User: The target is the protein with UniProt accession P56860.

Target sequence: MMTAEVRTPEQGGGPLTTEPRAPRSAPGHADASAPAFGPETDPRDIIRWALAAHPDLLMPSAFNLNGVVLLDLAAQAGYRGEVVFVDTGYHFPETLATRDRLESRYPELTFVTLNAGASPDDGQTPPDLYASDPDACCAARKVDPLQRYLKEQGPSALLNARSRDQASTRADIPFVEEGGARRRVNPLAHWTREQLEAYAAEHDLPVNPLYFDGFLSIGCWPCTRAVKPGEDARAGRWAGKGKTECGLWQGENKL

Starting antibody Fv, numbered sequentially along each chain: VH: QVQLVQSGAEVKKPGASVKLSCKASGYTFTFYYINWVRQAPGKGLEWIARINPWGGSTYYNEKFKGRATLTADKSTSTAYMQLSSLRSEDTAVYFCARDEFYIGMDVWGQGTTVTVSS VL: DIVMTQSPSSLSASVGDRVTITCKASQDIKNSVAWYQQKPGKAPKALIYAASSLQSGVPDRFTGSGSGTDFTLTISSLQPEDFADYFCQQYNSEPYTFGGGTKVEIK

All structures and binding effects here are a prediction model's presumably reasonable guesses, not measurements.

How does heavy G55V compare with the starting design in affinity?

Advisor: It is predicted to fall far short. Heavy G55 in CDR-H2 only grazes target A201, and with valine the model finds no reliable binding position. The loop may need glycine's small size or backbone freedom.

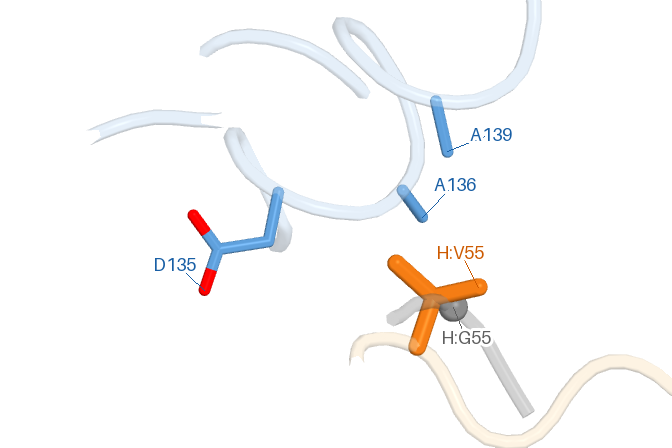
Heavy G55V, old binder overlaid on the new pose, with the old side chain gray, the new orange, and target D135, A136 and A139 blue. Only one of the repeated predictions is pictured each time, with dashes for its possible hydrogen bonds; the text counts only contacts that most of the models share.

User: What's the binding verdict on heavy F31Y?

Advisor: Favorable: stronger predicted binding, making this the running best. Both rings rest against target F212, so the contacts don't explain why the added hydroxyl helps.

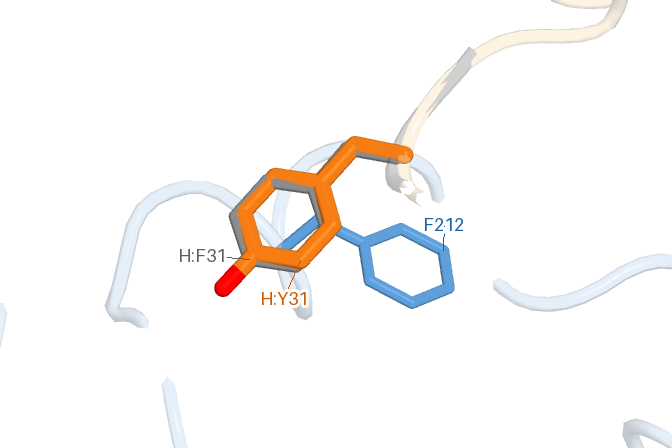
Heavy F31Y beside target F212.

User: Is heavy E100F likely to gain or lose affinity?

Advisor: Likely to lose a great deal. Heavy E100 in CDR-H3 lies against target P209. Although aromatic rings often suit proline, phenylalanine leaves the complex uncertain.

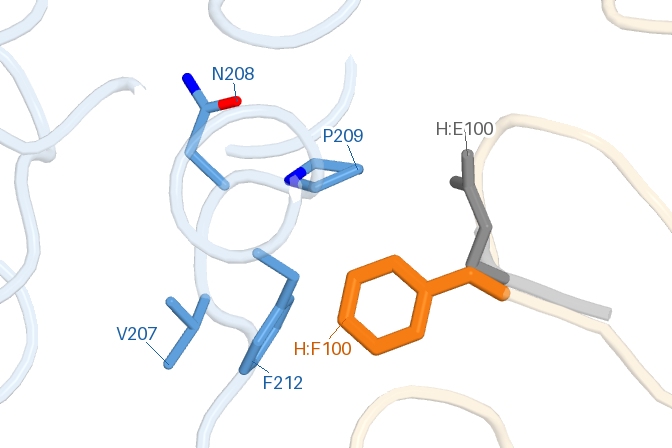
Heavy E100F with target V207, N208, P209 and F212.

User: Explain what heavy Y102D does to binding.

Advisor: It severely impairs predicted binding. Heavy Y102 covers target P93, E94 and A97, whereas aspartate yields no dependable pose. It probably sacrifices the ring's packing while bringing negative charge near target E94.

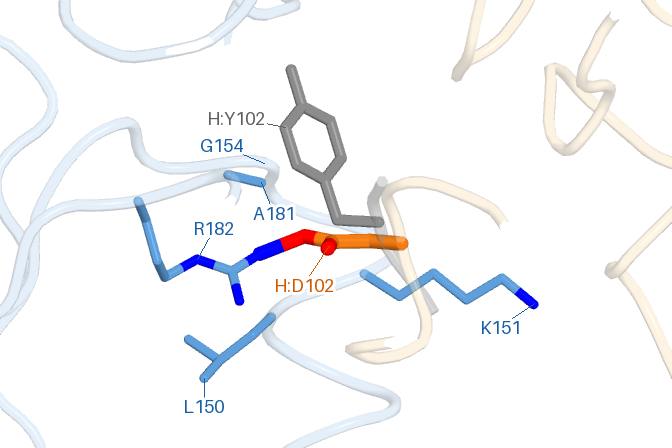
Heavy Y102D, old binder overlaid on the new pose, with target L150, K151 and R182.

User: What affinity change is expected for heavy E100A?

Advisor: A large decrease. With alanine replacing the glutamate against target P209, the antibody cannot be placed confidently. Small and large nonpolar replacements both fare badly, suggesting this position prefers a polar side chain.

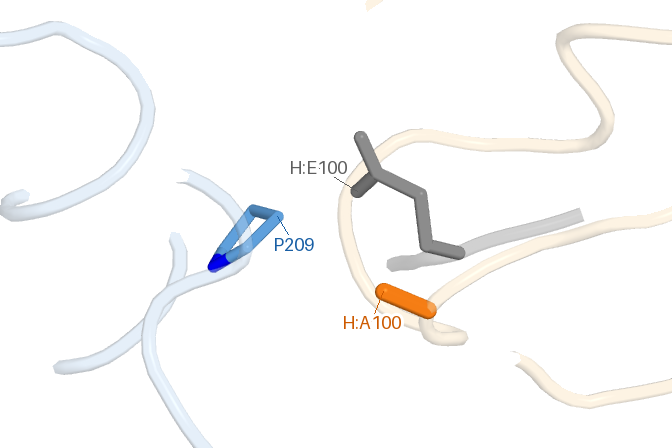
Heavy E100A beside target P209.

User: How does heavy S57H compare with the running best?

Advisor: It falls far short in the prediction. Heavy S57 sits against target D204, and histidine gives no trustworthy arrangement. Its ring may be hard to accommodate there.

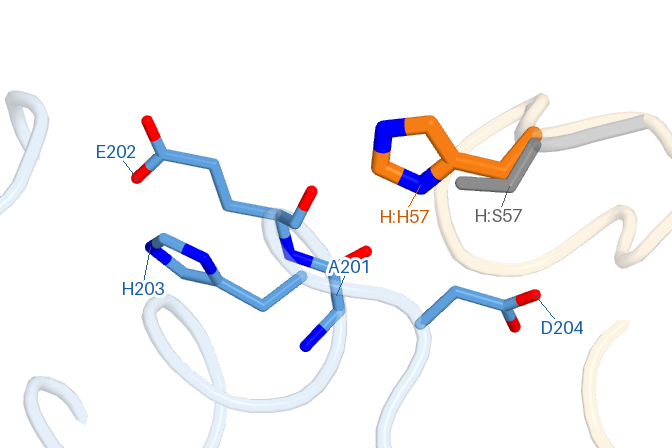
Heavy S57H, old binder overlaid on the new pose, with target A201 through D204.

User: What's the verdict on heavy E100R?

Advisor: Favorable: stronger modelled binding, so it joins heavy Y31 in the running best. Arginine still touches target P209, and adds a hydrogen bond to its backbone and a salt bridge to target D213. Its reach and positive charge plausibly supply what glutamate, phenylalanine and alanine cannot.

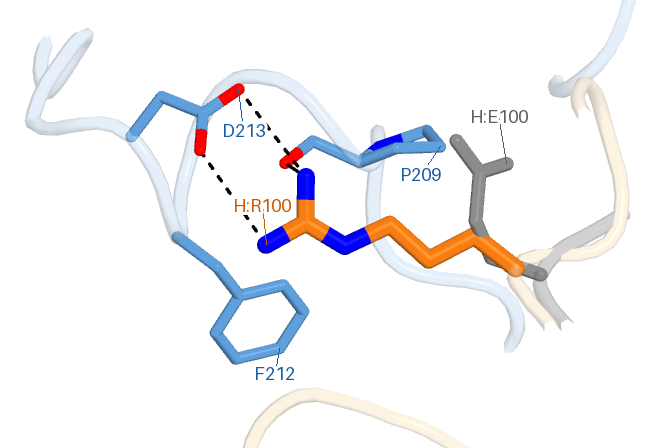
Heavy E100R with target P209, F212 and D213.

User: Would heavy F101A + light E94Q gain or lose affinity?

Advisor: It is likely to lose affinity. Heavy F101 contacts target A97, T98, R101, P206 and P209; alanine keeps only target R101, adding a backbone hydrogen bond to it. The light swap removes a salt bridge to that same arginine. Either loss could be responsible.

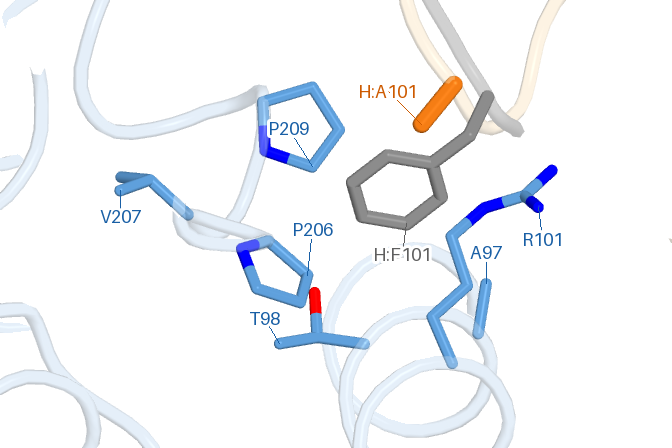
Heavy F101A with target A97, T98, R101, P206 and P209.

User: What does heavy S57H + light K30Q do to binding?

Advisor: It impairs predicted binding. Histidine hydrogen-bonds to the backbone of target E202, but target D204 loses its hydrogen bond with heavy Y33 and salt bridge with heavy R50. Light Q30 gives up lysine's contact with target D100 and its possible repulsion from target R7. Disruption around D204 fits histidine's earlier result, though either swap may contribute.

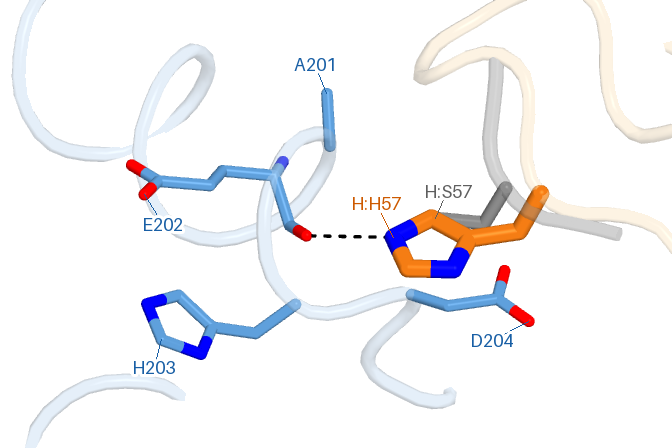
Heavy S57H with target A201 through D204.

User: What affinity change is expected for heavy I103Y + light K30R?

Advisor: An increase, and both swaps enter the running best. Heavy I103 has no steady contact, while tyrosine hydrogen-bonds to target E94 and touches target P209. Light R30 stays against target D100 and adds salt bridges to it and target E103. Both look useful, but their shares are unresolved.

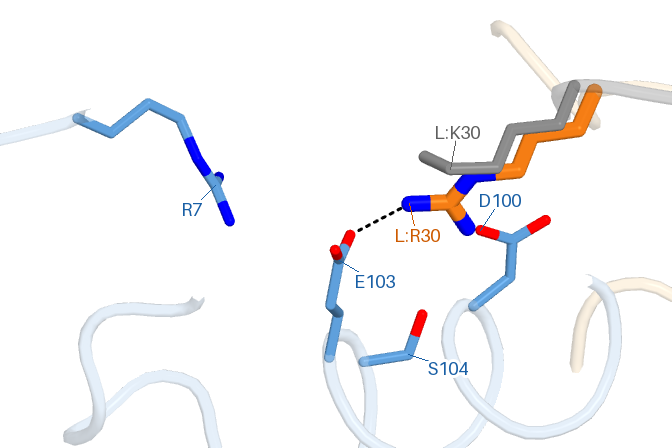
Light K30R with target R7, D100, E103 and S104.

User: How does heavy F101R compare with the running best?

Advisor: Its computed affinity falls far short. The side chain leaves target A97, T98 and R101, touching only target P209 and F212, and heavy Y102 loses target P93. A positive charge probably sits poorly beside the target's own R101.

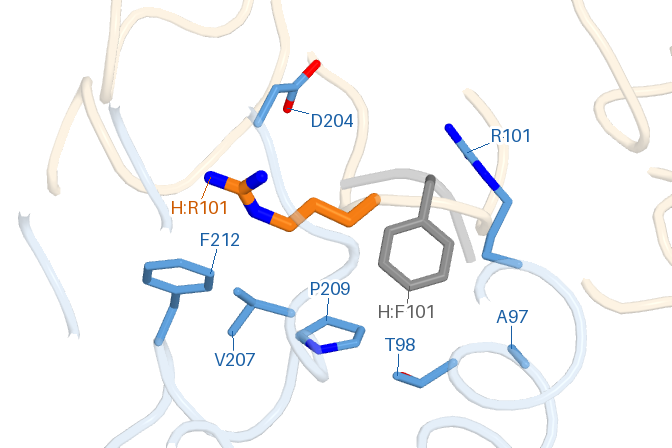
Heavy F101R with target A97, R101, P209 and F212.

User: What's the binding verdict on heavy F101G?

Advisor: Unfavorable: weaker predicted binding. Glycine merely brushes target R101. A new hydrogen bond from heavy S57 to target D204 apparently cannot make up for the ring's lost packing.

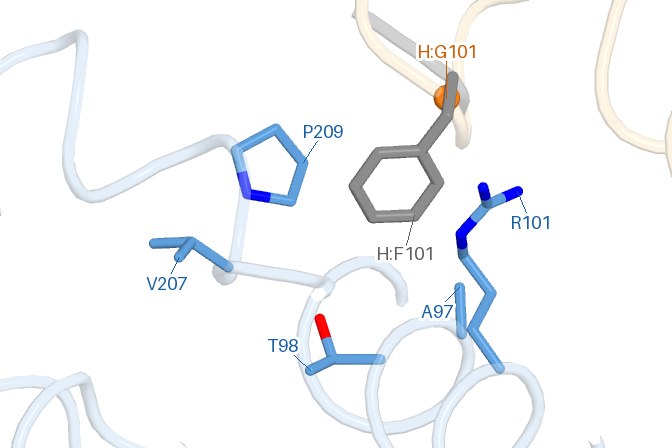
Heavy F101G with target A97, T98, R101 and P209.

User: Is heavy F101W likely to gain or lose affinity?

Advisor: Likely to gain slightly, and it becomes the running best. Tryptophan retains phenylalanine's contacts with target A97, T98, R101 and P209, perhaps filling the space better. Heavy S57 bonds to target D204 here too, but that also happens with glycine.

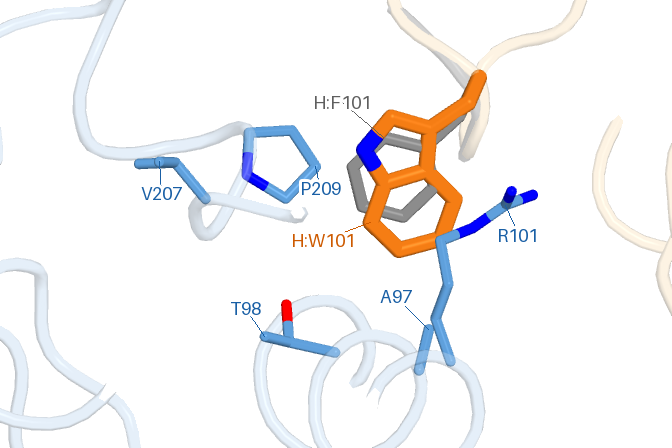
Heavy F101W, old binder overlaid on the new pose, with target A97, T98, R101 and P209.

User: Explain what light S32N does to binding.

Advisor: It leaves predicted binding about unchanged, so serine stays. Neither small polar residue makes a lasting target contact from this CDR-L1 position.

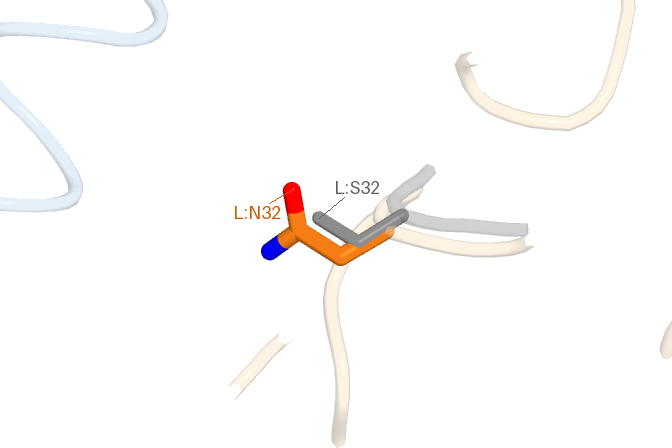
Light S32N, with no target residue close enough to draw.

User: What affinity change is expected for light S32Y?

Advisor: A slight increase, giving a new running best. Unlike serine, tyrosine reaches target A97 and D100, hydrogen-bonding to the latter, and light R30 gains a bond to that aspartate's backbone. However, heavy W101 loses target T98 and P209, and heavy S57 its hydrogen bond, which may limit the benefit.

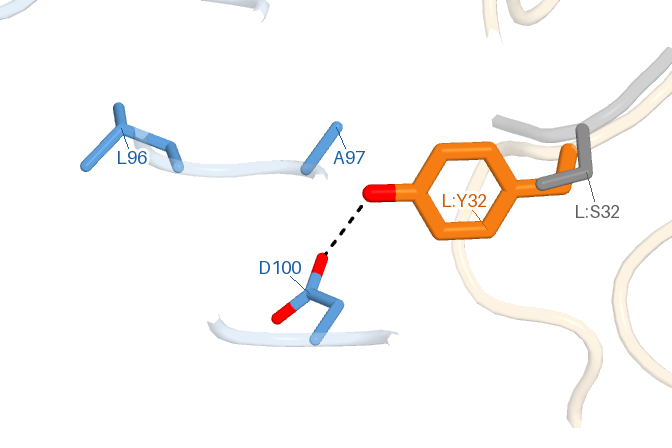
Light S32Y with target L96, A97 and D100.

User: How does heavy Y103K compare with the running best?

Advisor: It matches it closely in the prediction, and tyrosine stays. Lysine hardly reaches target E94, losing tyrosine's hydrogen bond and packing, while heavy W101 regains target T98 and P209. That may compensate, or the tyrosine may simply contribute little.

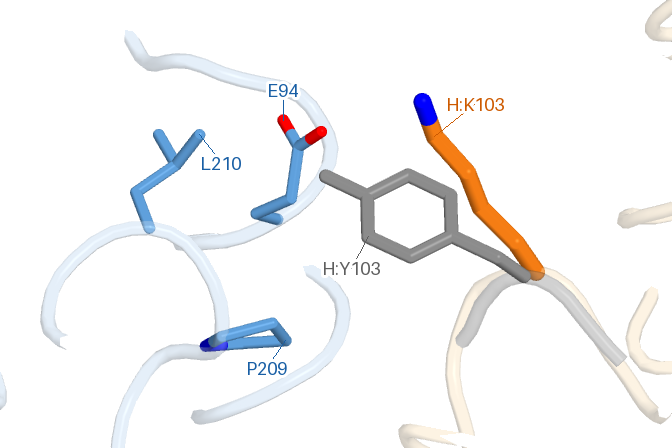
Heavy Y103K with target E94, P209 and L210.

User: What's the verdict on heavy W54V + heavy Y103K?

Advisor: Unfavorable: weaker computed binding. Heavy W54 spans target E197, A200, A201, V207 and F212, whereas valine reaches only A201. Lysine again just skims target E94. Heavy R50 also loses its salt bridge to target D204, and heavy R100 its hold on target P209. Since heavy Y103K alone is roughly neutral, valine is the likelier cause.

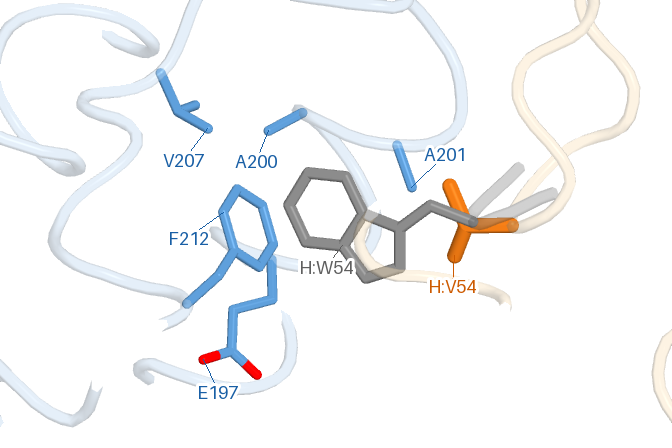
Heavy W54V with target E197, A200, A201, V207 and F212.

User: Would heavy W54R gain or lose affinity?

Advisor: It is likely to lose a little, so tryptophan stays. Arginine keeps target A201 and F212, its long chain perhaps partly replacing the ring. A salt bridge from light E94 to target R101 and extra packing by heavy W101 may soften the loss.

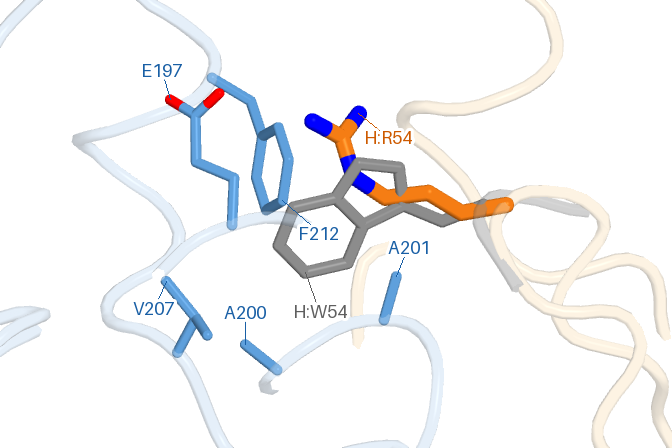
Heavy W54R with target E197, A200, A201, V207 and F212.

User: Which design is best overall, and what does this target want from a binder?

Advisor: The best is heavy F31Y + E100R + F101W + I103Y with light K30R + S32Y, predicted to bind far better than the start, with a confidently modelled interface.

Its sequence: VH: QVQLVQSGAEVKKPGASVKLSCKASGYTFTYYYINWVRQAPGKGLEWIARINPWGGSTYYNEKFKGRATLTADKSTSTAYMQLSSLRSEDTAVYFCARDRWYYGMDVWGQGTTVTVSS VL: DIVMTQSPSSLSASVGDRVTITCKASQDIRNYVAWYQQKPGKAPKALIYAASSLQSGVPDRFTGSGSGTDFTLTISSLQPEDFADYFCQQYNSEPYTFGGGTKVEIK

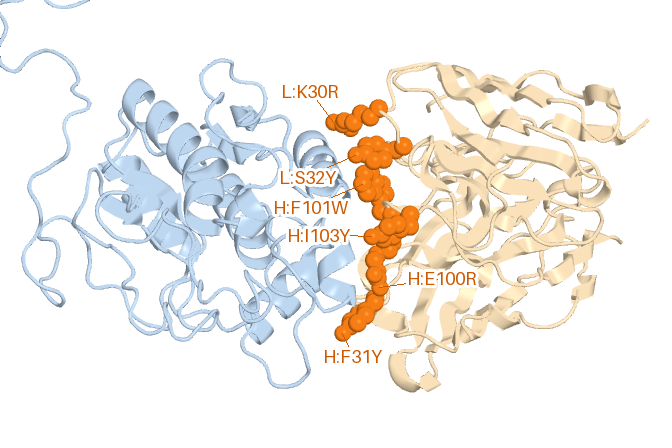
The final complex, target pale blue and binder pale orange, with side chains that differ from the start as orange spheres.

The predictions favor aromatic rings against the target's helices: heavy W101 on target A97 and R101, heavy Y102 on target P93, E94 and A97, heavy W54 around target A201, and heavy Y31 on target F212. Light Y32 adds a little at target D100, while heavy 103 accepts tyrosine or lysine.

They also favor arginines facing acidic residues: heavy R100 at target D213, heavy R50 at target D204 and, though never tested alone, light R30 at target D100 and E103. Heavy Y33 and N52 supply further hydrogen bonds to target D204.

They disfavor valine for heavy G55, histidine for heavy S57, nonpolar residues at heavy 100, tiny or positive ones at heavy 101, aspartate at heavy 102, and giving up the large ring at heavy 54.